# Side-chain substitutions in a minibinder against a TetR/AcrR family regulator

The target is a TetR/AcrR family transcriptional regulator from Bacillus.

Target sequence: MSAQSTRDRLIQAALALFKEKGYQAASTREIAQKAGVNHLTLFRHFGNKQNLFRESVIQHVSSGDFIGELEGILSGDLRQDLSFIAKAYLKENLEKGTVFLLYFNDAVQDKEVCELIMDIPRRLNRFLEAYFAKLYAEKKFQTATFKC

Starting binder sequence: SNLARLKRVRRRSFGDNFPTTLRLLRRARRSGGDDDDDALDAVKRILERRLSRIIEELIDIAQDRQ

Structure prediction before any mutation:
Amino acid sequence: MSAQSTRDRLIQAALALFKEKGYQAASTREIAQKAGVNHLTLFRHFGNKQNLFRESVIQHVSSGDFIGELEGILSGDLRQDLSFIAKAYLKENLEKGTVFLLYFNDAVQDKEVCELIMDIPRRLNRFLEAYFAKLYAEKKFQTATFKC
Amino acid sequence: SNLARLKRVRRRSFGDNFPTTLRLLRRARRSGGDDDDDALDAVKRILERRLSRIIEELIDIAQDRQ
Repeated sequence: MSAQSTRDRLIQAALALFKEKGYQAASTREIAQKAGVNHLTLFRHFGNKQNLFRESVIQHVSSGDFIGELEGILSGDLRQDLSFIAKAYLKENLEKGTVFLLYFNDAVQDKEVCELIMDIPRRLNRFLEAYFAKLYAEKKFQTATFKC
Repeated sequence: SNLARLKRVRRRSFGDNFPTTLRLLRRARRSGGDDDDDALDAVKRILERRLSRIIEELIDIAQDRQ
């Protein structure tokens, strides 16, 4: 399983250096050194720097499940929940938006990367729709029970 | 209905925030300011204010205080 571990090490090293120095200043030799791999192995996995960057962006923006993490910590208090959701969404937007813009400025965009990025707000909207639907269902039942 | 109102505010506000974030980040980088950290902080503050306004609108609608 060394190829999967080597690939992941290269991607993590690449993202770190691209964020720190920018795409142009980060060299493939420096990336390979940071990952603990020889330079030829990097080219065998990715072919070139641009494809390494593309694959790094894809893995970064497709990683994590901030919606799933939110479900485990919501309290049921409307203001607290919405504030927490908005803060998590802002963090997600800034982090993945910054990486996406590095890709935009230095590489040709493709449909897969764009769809991964646009899925973030779509997933949040579906989550919020379910949240408010549940809230109104509970409020309707409780209001009918207690108001006479 | 309040669900329909919530849906409209939610889609307009949260659904547009990521494209808005990209536009603001792109503009901040292209303006060529000497302090990229200051430009990013300005983008963060704009988005925080926008999200705060959305939260208050959603709370008002959900609590039937409009």

All structures and effects described here are predictions, and none draws on a binding measurement.

## The first helix

The first design substitutes Asn17Val in the binder's first helix. The starting binder cannot be placed reliably on the target, so Asn17 has no assignable contacts. We would expect the variant to bind far more strongly. Val17 lies against the target's Tyr89, and a nonpolar side chain probably suits this aromatic ring better than an amide that must shed water. The design becomes the parent, the best so far and the basis for further substitutions.

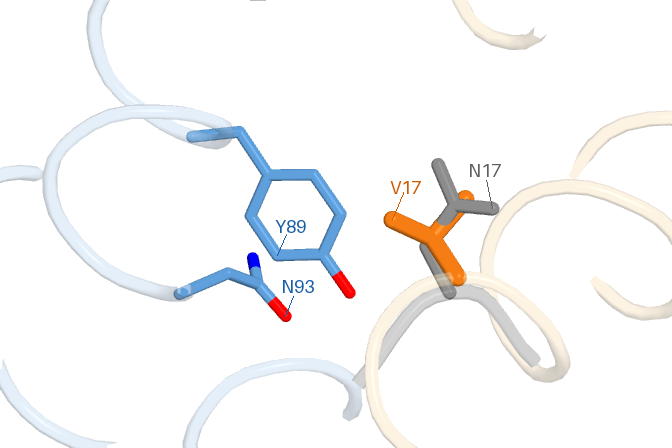
Asn17Val beside target Tyr89 and Asn93, with the old side chain in gray, the new one in orange and target residues in blue. The close-ups each come from a single predicted structure, whose polar contacts are dashed; only those that persist from model to model count as bonds in the text.

The next design pairs Leu25Val with Leu58Tyr in the second helix. In the parent, Leu25 touches target Gly97 and Leu101, and Leu58 touches target Phe132. Predicted affinity moves sharply downward, and the parent stays. Val25 reaches only Leu101, while Tyr58 contacts target Leu82 as well as Phe132, and the backbone hydrogen bond from binder Phe14 to target Tyr89 disappears. The shorter valine may leave a gap, or the bulkier tyrosine may shift the helices.

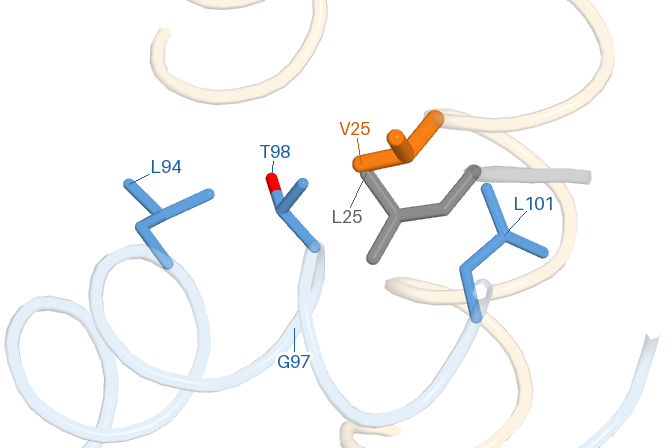
Leu25Val with target Leu94, Gly97, Thr98 and Leu101.

Arg11Ala trims a side chain that only grazes target Asn125. The variant is predicted to keep roughly the parent's affinity and is not carried forward. Alanine grazes the same residue, suggesting that the long arginine contributes little in this parent.

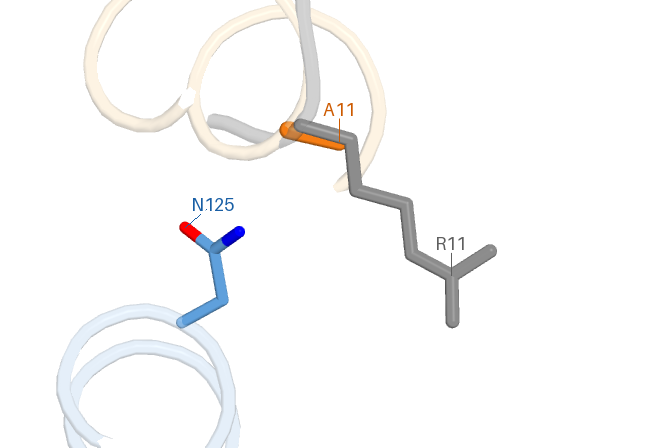
Arg11Ala beside target Asn125.

Asn2Tyr, Arg10Phe and Arg26Ser come together. Asn2 rests on and hydrogen-bonds to target Tyr136, Arg10 lies across target Leu128, Glu129 and Phe132, and Arg26 meets target Leu101. In silico, the combination should lower affinity, so it is set aside. Phe10 and Ser26 keep the same neighbours, while Tyr2 adds contact with Phe132 but forfeits the hydrogen bond. Binder Ala62 also loses its backbone hydrogen bond to Tyr136. The added aromatic surface may not repay these polar losses, though no substitution can be singled out.

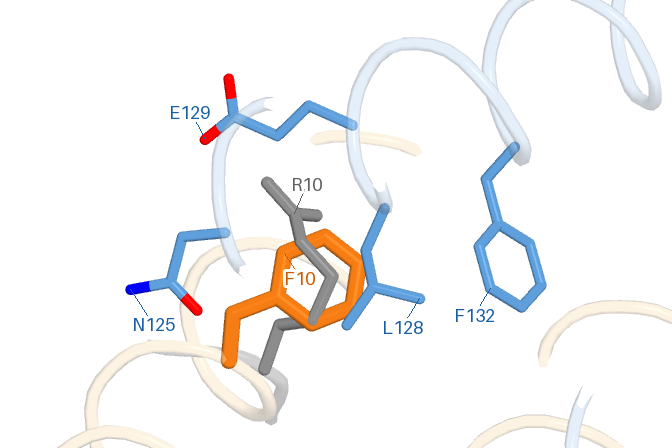
Arg10Phe with target Asn125, Leu128, Glu129 and Phe132.

Arg26Lys alone changes the binder residue lying against target Leu101. Versus the parent, it is modelled to bind about equally well, and arginine is retained. Lysine keeps the charge but hardly reaches Leu101, so this contact seems dispensable.

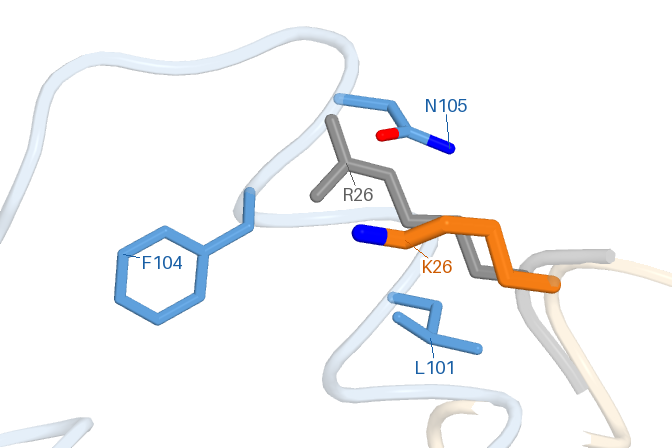
Arg26Lys near target Leu101, Phe104 and Asn105.

## The second helix and its neighbours

Lys44Arg alters a residue that leans on target Leu90 and Leu94. We would expect binding on par with that of the parent, which stays. Arg44 touches only Leu94; presumably either side chain can lay its aliphatic stem on this surface with the charge facing solvent.

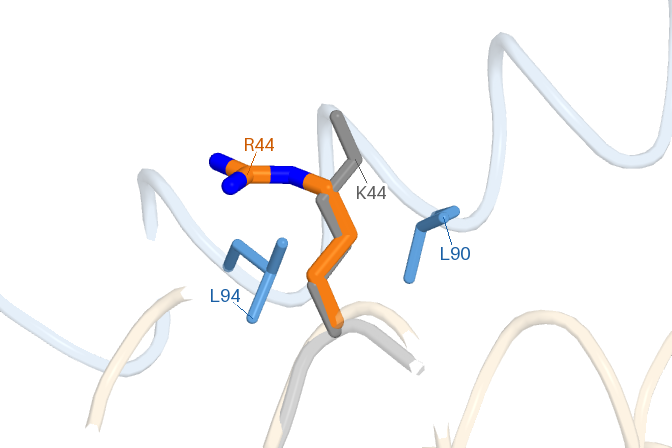
Lys44Arg with target Leu90 and Leu94.

Leu51Met replaces a leucine seated on target Ala86 and Leu90. Computed affinity barely moves, and the substitution is not kept. Methionine holds on to Ala86 and trades Leu90 for the target's Tyr89. A flexible hydrophobic residue of similar size can apparently fill this space in another way.

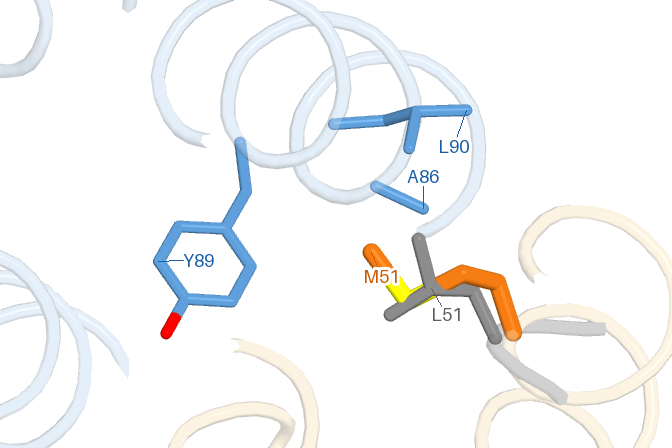
Leu51Met with target Ala86, Tyr89 and Leu90.

One turn away, Leu47Phe changes another binder contact with target Leu90. The variant is predicted to lose a great deal of affinity and is discarded. No dependable binding arrangement emerges, so its contacts cannot be read. The larger, rigid ring may simply not fit where leucine does.

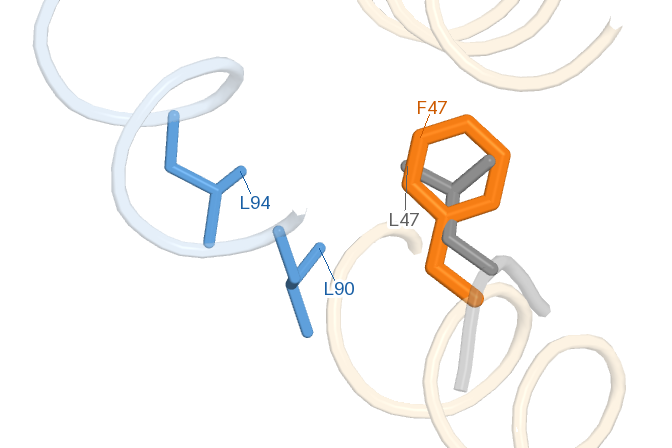
Leu47Phe near target Leu90 and Leu94.

The following design combines Leu22Arg, Ile59Leu and Ile61Met. Leu22 nestles against target Gly97, Phe100 and Leu101, Ile59 covers target Leu78, Arg79 and Leu82, and Ile61 just brushes target Tyr136. In silico, the set should lower affinity greatly, leaving the parent in place. Again the binder's placement is uncertain. Putting a charge into the hydrophobic site of Leu22 is the most plausible cause, but the other substitutions cannot be excluded.

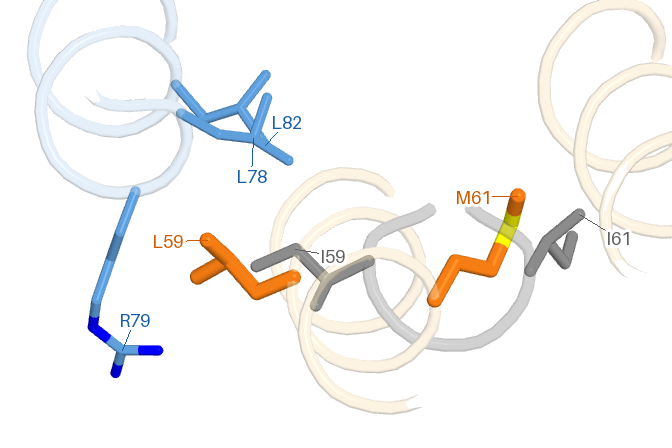
Ile59Leu and Ile61Met, with target Leu78, Arg79 and Leu82.

## The surface from target Ile117 to Phe132

Arg10Ile is joined by Gly15Pro. Arg10 spans target Leu128, Glu129 and Phe132, whereas Gly15 has only a marginal contact with target Asn125. Versus the parent, the pair is predicted to bind better, and this design becomes the new parent. Ile10 keeps the arginine's neighbours and adds Asn125, Pro15 settles against target Pro121, and binder Arg11 now forms a salt bridge with Glu129. Proline offers nonpolar surface and a backbone restraint that glycine lacks, which may help, although the individual contributions are unresolved.

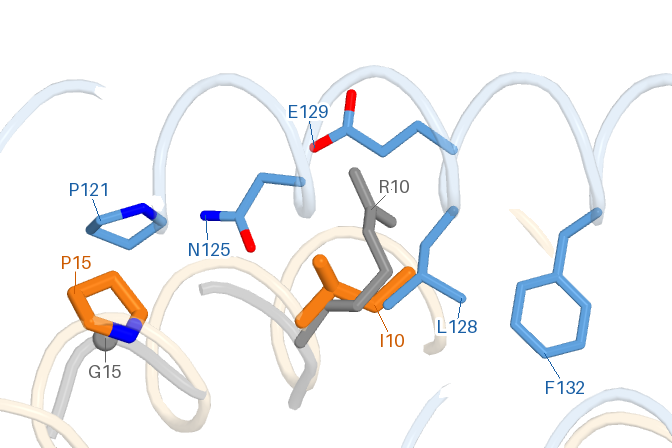
Arg10Ile and Gly15Pro with target Pro121, Asn125, Leu128, Glu129 and Phe132.

Phe18Leu, Pro19Met and Gln66Asp follow. Phe18 contacts target Asn93, Lys96, Gly97, Phe100 and Ile117, with a backbone hydrogen bond to Asn93; neither Pro19 nor the terminal Gln66 engages the target consistently. We would expect stronger binding, and all three substitutions pass into the new parent. Leu18 retains Asn93 and Ile117 as neighbours and turns toward target Met118 and Pro121, while Met19 also reaches Met118. Asp66 makes no lasting contact. Better coverage of this hydrophobic patch is a likely explanation, and removing a proline may also regularise the helix.

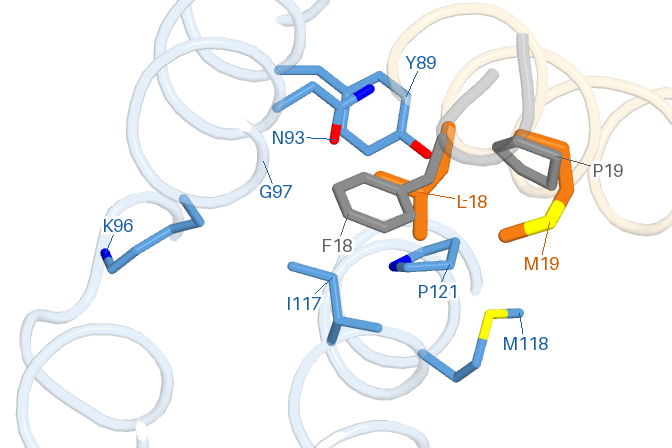
Phe18Leu and Pro19Met amid target Asn93, Ile117, Met118, Pro121 and nearby residues.

Ile10Arg restores the original residue, alongside Glu56Asp. Ile10 lies over target Asn125, Leu128, Glu129 and Phe132, and Glu56 forms a salt bridge with target Arg79. Modelled affinity is essentially unmoved, and the parent stays. Asp56 preserves the bridge. Arg10 gives up Phe132 but hydrogen-bonds to Asn125 and takes over the Glu129 bridge from binder Arg11. Polar contacts thus seem able to stand in for nonpolar ones here, which hints that the earlier gain owed more to Pro15 than to Ile10.

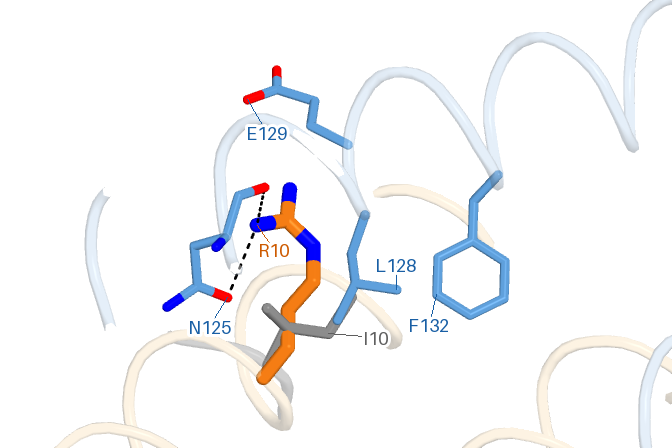
Ile10Arg with target Asn125, Leu128, Glu129 and Phe132.

## Contacts across both helices

Leu40Val and Leu58Lys alter, respectively, a faint contact with target Leu94 and a firmer one with target Phe132. The variant is predicted to lose much of its affinity and is dropped. Both new residues keep those neighbours, but binder Leu18 loses target Asn93 and Ile117, and binder Leu22 loses target Leu101. A charge beside Phe132 may unsettle the wider interface. Both designs that put a polar group at position 58 fare poorly, though each carries a second substitution.

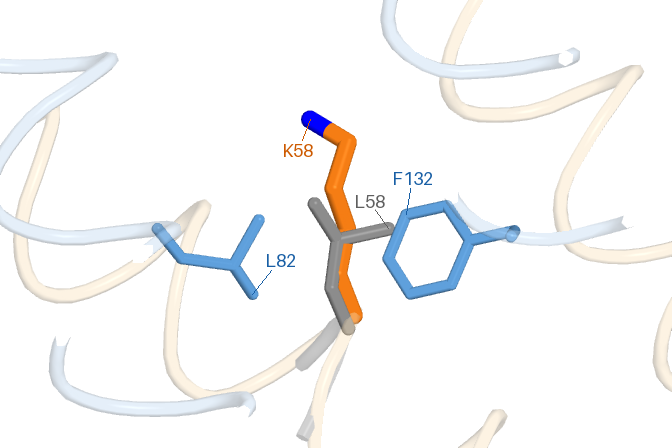
Leu58Lys with target Leu82 and Phe132.

Leu18Lys, Arg29Ile and Ile55Val are tested together. Leu18 sits among target Asn93, Ile117, Met118 and Pro121; Arg29 touches target Leu101 and hydrogen-bonds to its backbone; and Ile55 rests on target Leu82 and Ala86. In silico, affinity should fall, so the parent is retained. Lys18 keeps its neighbours and gains a hydrogen bond to Asn93, but brings charge into largely nonpolar surroundings. Ile29 cannot make the arginine's hydrogen bond, and Val55 no longer reaches Ala86. Any of these could account for the decline.

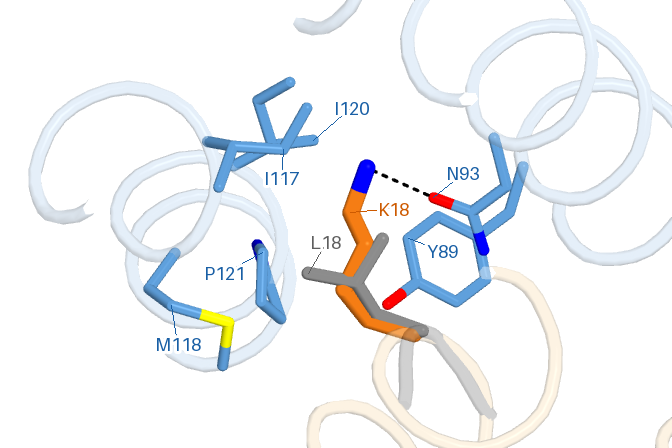
Leu18Lys with target Asn93, Ile117, Met118, Pro121 and nearby residues.

Leu22Ala shortens the side chain that meets target Gly97, Phe100 and Leu101. Versus the parent, it is predicted to bind worse and is not adopted. Alanine reaches only Phe100, binder Leu18 loses target Asn93 and Met118, and binder Arg29 loses its hydrogen bond to Leu101. Leucine therefore appears both to fill this site and to steady nearby contacts, consistent with the poor result for the design containing Arg22.

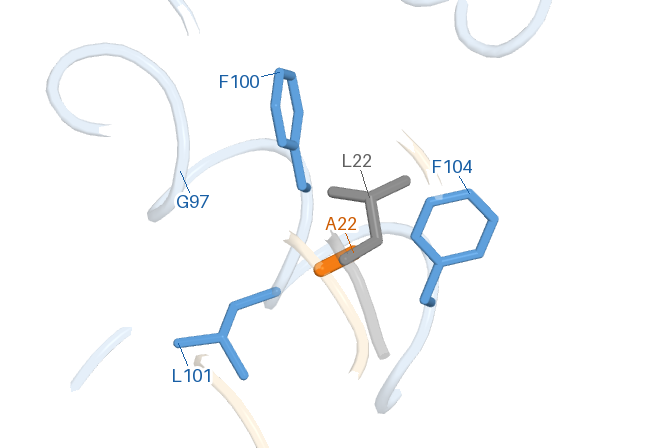
Leu22Ala with target Gly97, Phe100, Leu101 and Phe104.

Leu3Ile and Leu6Phe are combined with Lys44His. Both leucines contact target Phe132 and Tyr136, Leu3 also touches target Ala133, and Lys44 meets target Leu94. We would expect binding to match that of the parent, which stays. Ile3 loses Ala133, Phe6 exchanges Tyr136 for target Leu128, and His44 adds target Leu90. These positions seem tolerant of shape, although gains and losses could be cancelling.

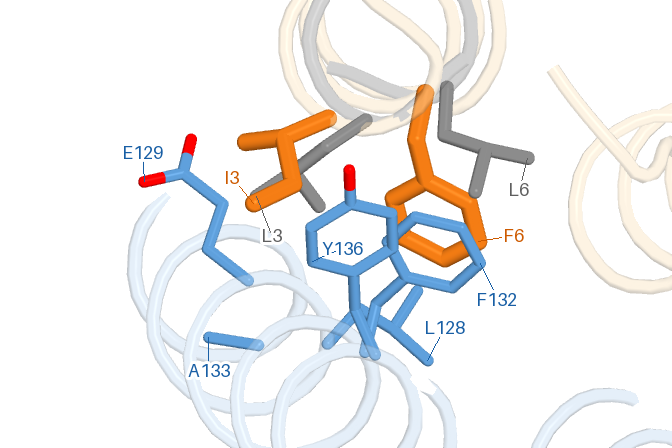
Leu3Ile and Leu6Phe with target Leu128, Glu129, Phe132, Ala133 and Tyr136.

## What the target asks of a binder

The best design overall carries Arg10Ile, Gly15Pro, Asn17Val, Phe18Leu, Pro19Met and Gln66Asp. Its interface is modelled with confidence, and it is predicted to bind far better than the starting binder.

Final binder sequence: SNLARLKRVIRRSFPDVLMTTLRLLRRARRSGGDDDDDALDAVKRILERRLSRIIEELIDIAQDRD

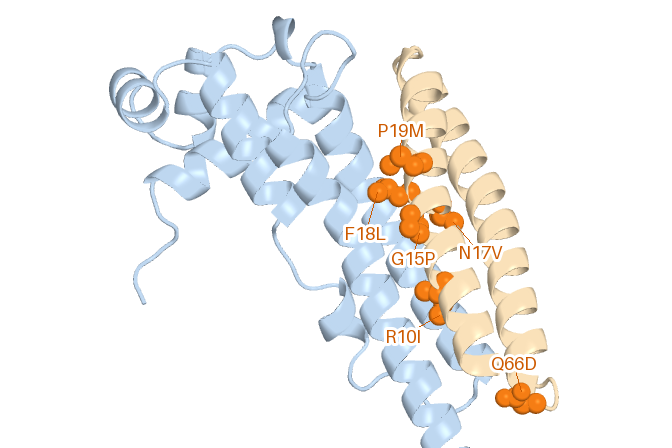
The final complex, with the target in pale blue, the binder in pale orange and side chains that differ from the start as orange spheres.

The predictions favour a largely hydrophobic face spread over both binder helices. The clearest single effects support valine at position 17, against target Tyr89, and leucine at positions 22 and 47, against the target's Gly97–Leu101 stretch and Leu90 respectively. Evidence from combined substitutions favours Pro15, Leu18 and Met19 over target Ile117, Met118 and Pro121. It also supports keeping binder Leu25 and Leu58, the Ile55 and Ile59 pair around target Leu82, and binder Arg29 for its hydrogen bond to the target backbone.

Other binder positions allow more choice. Position 10 appears to accept isoleucine or arginine, position 51 leucine or methionine, and position 56 either acidic residue opposite target Arg79. Positions 3, 6, 11, 26 and 44 tolerate at least modest changes.

The predictions argue against asparagine at position 17, shrinking Leu22 to alanine and enlarging Leu47 to phenylalanine. Less directly, they discourage positive charge at positions 18, 22 and 58, where the target presents mostly nonpolar surface.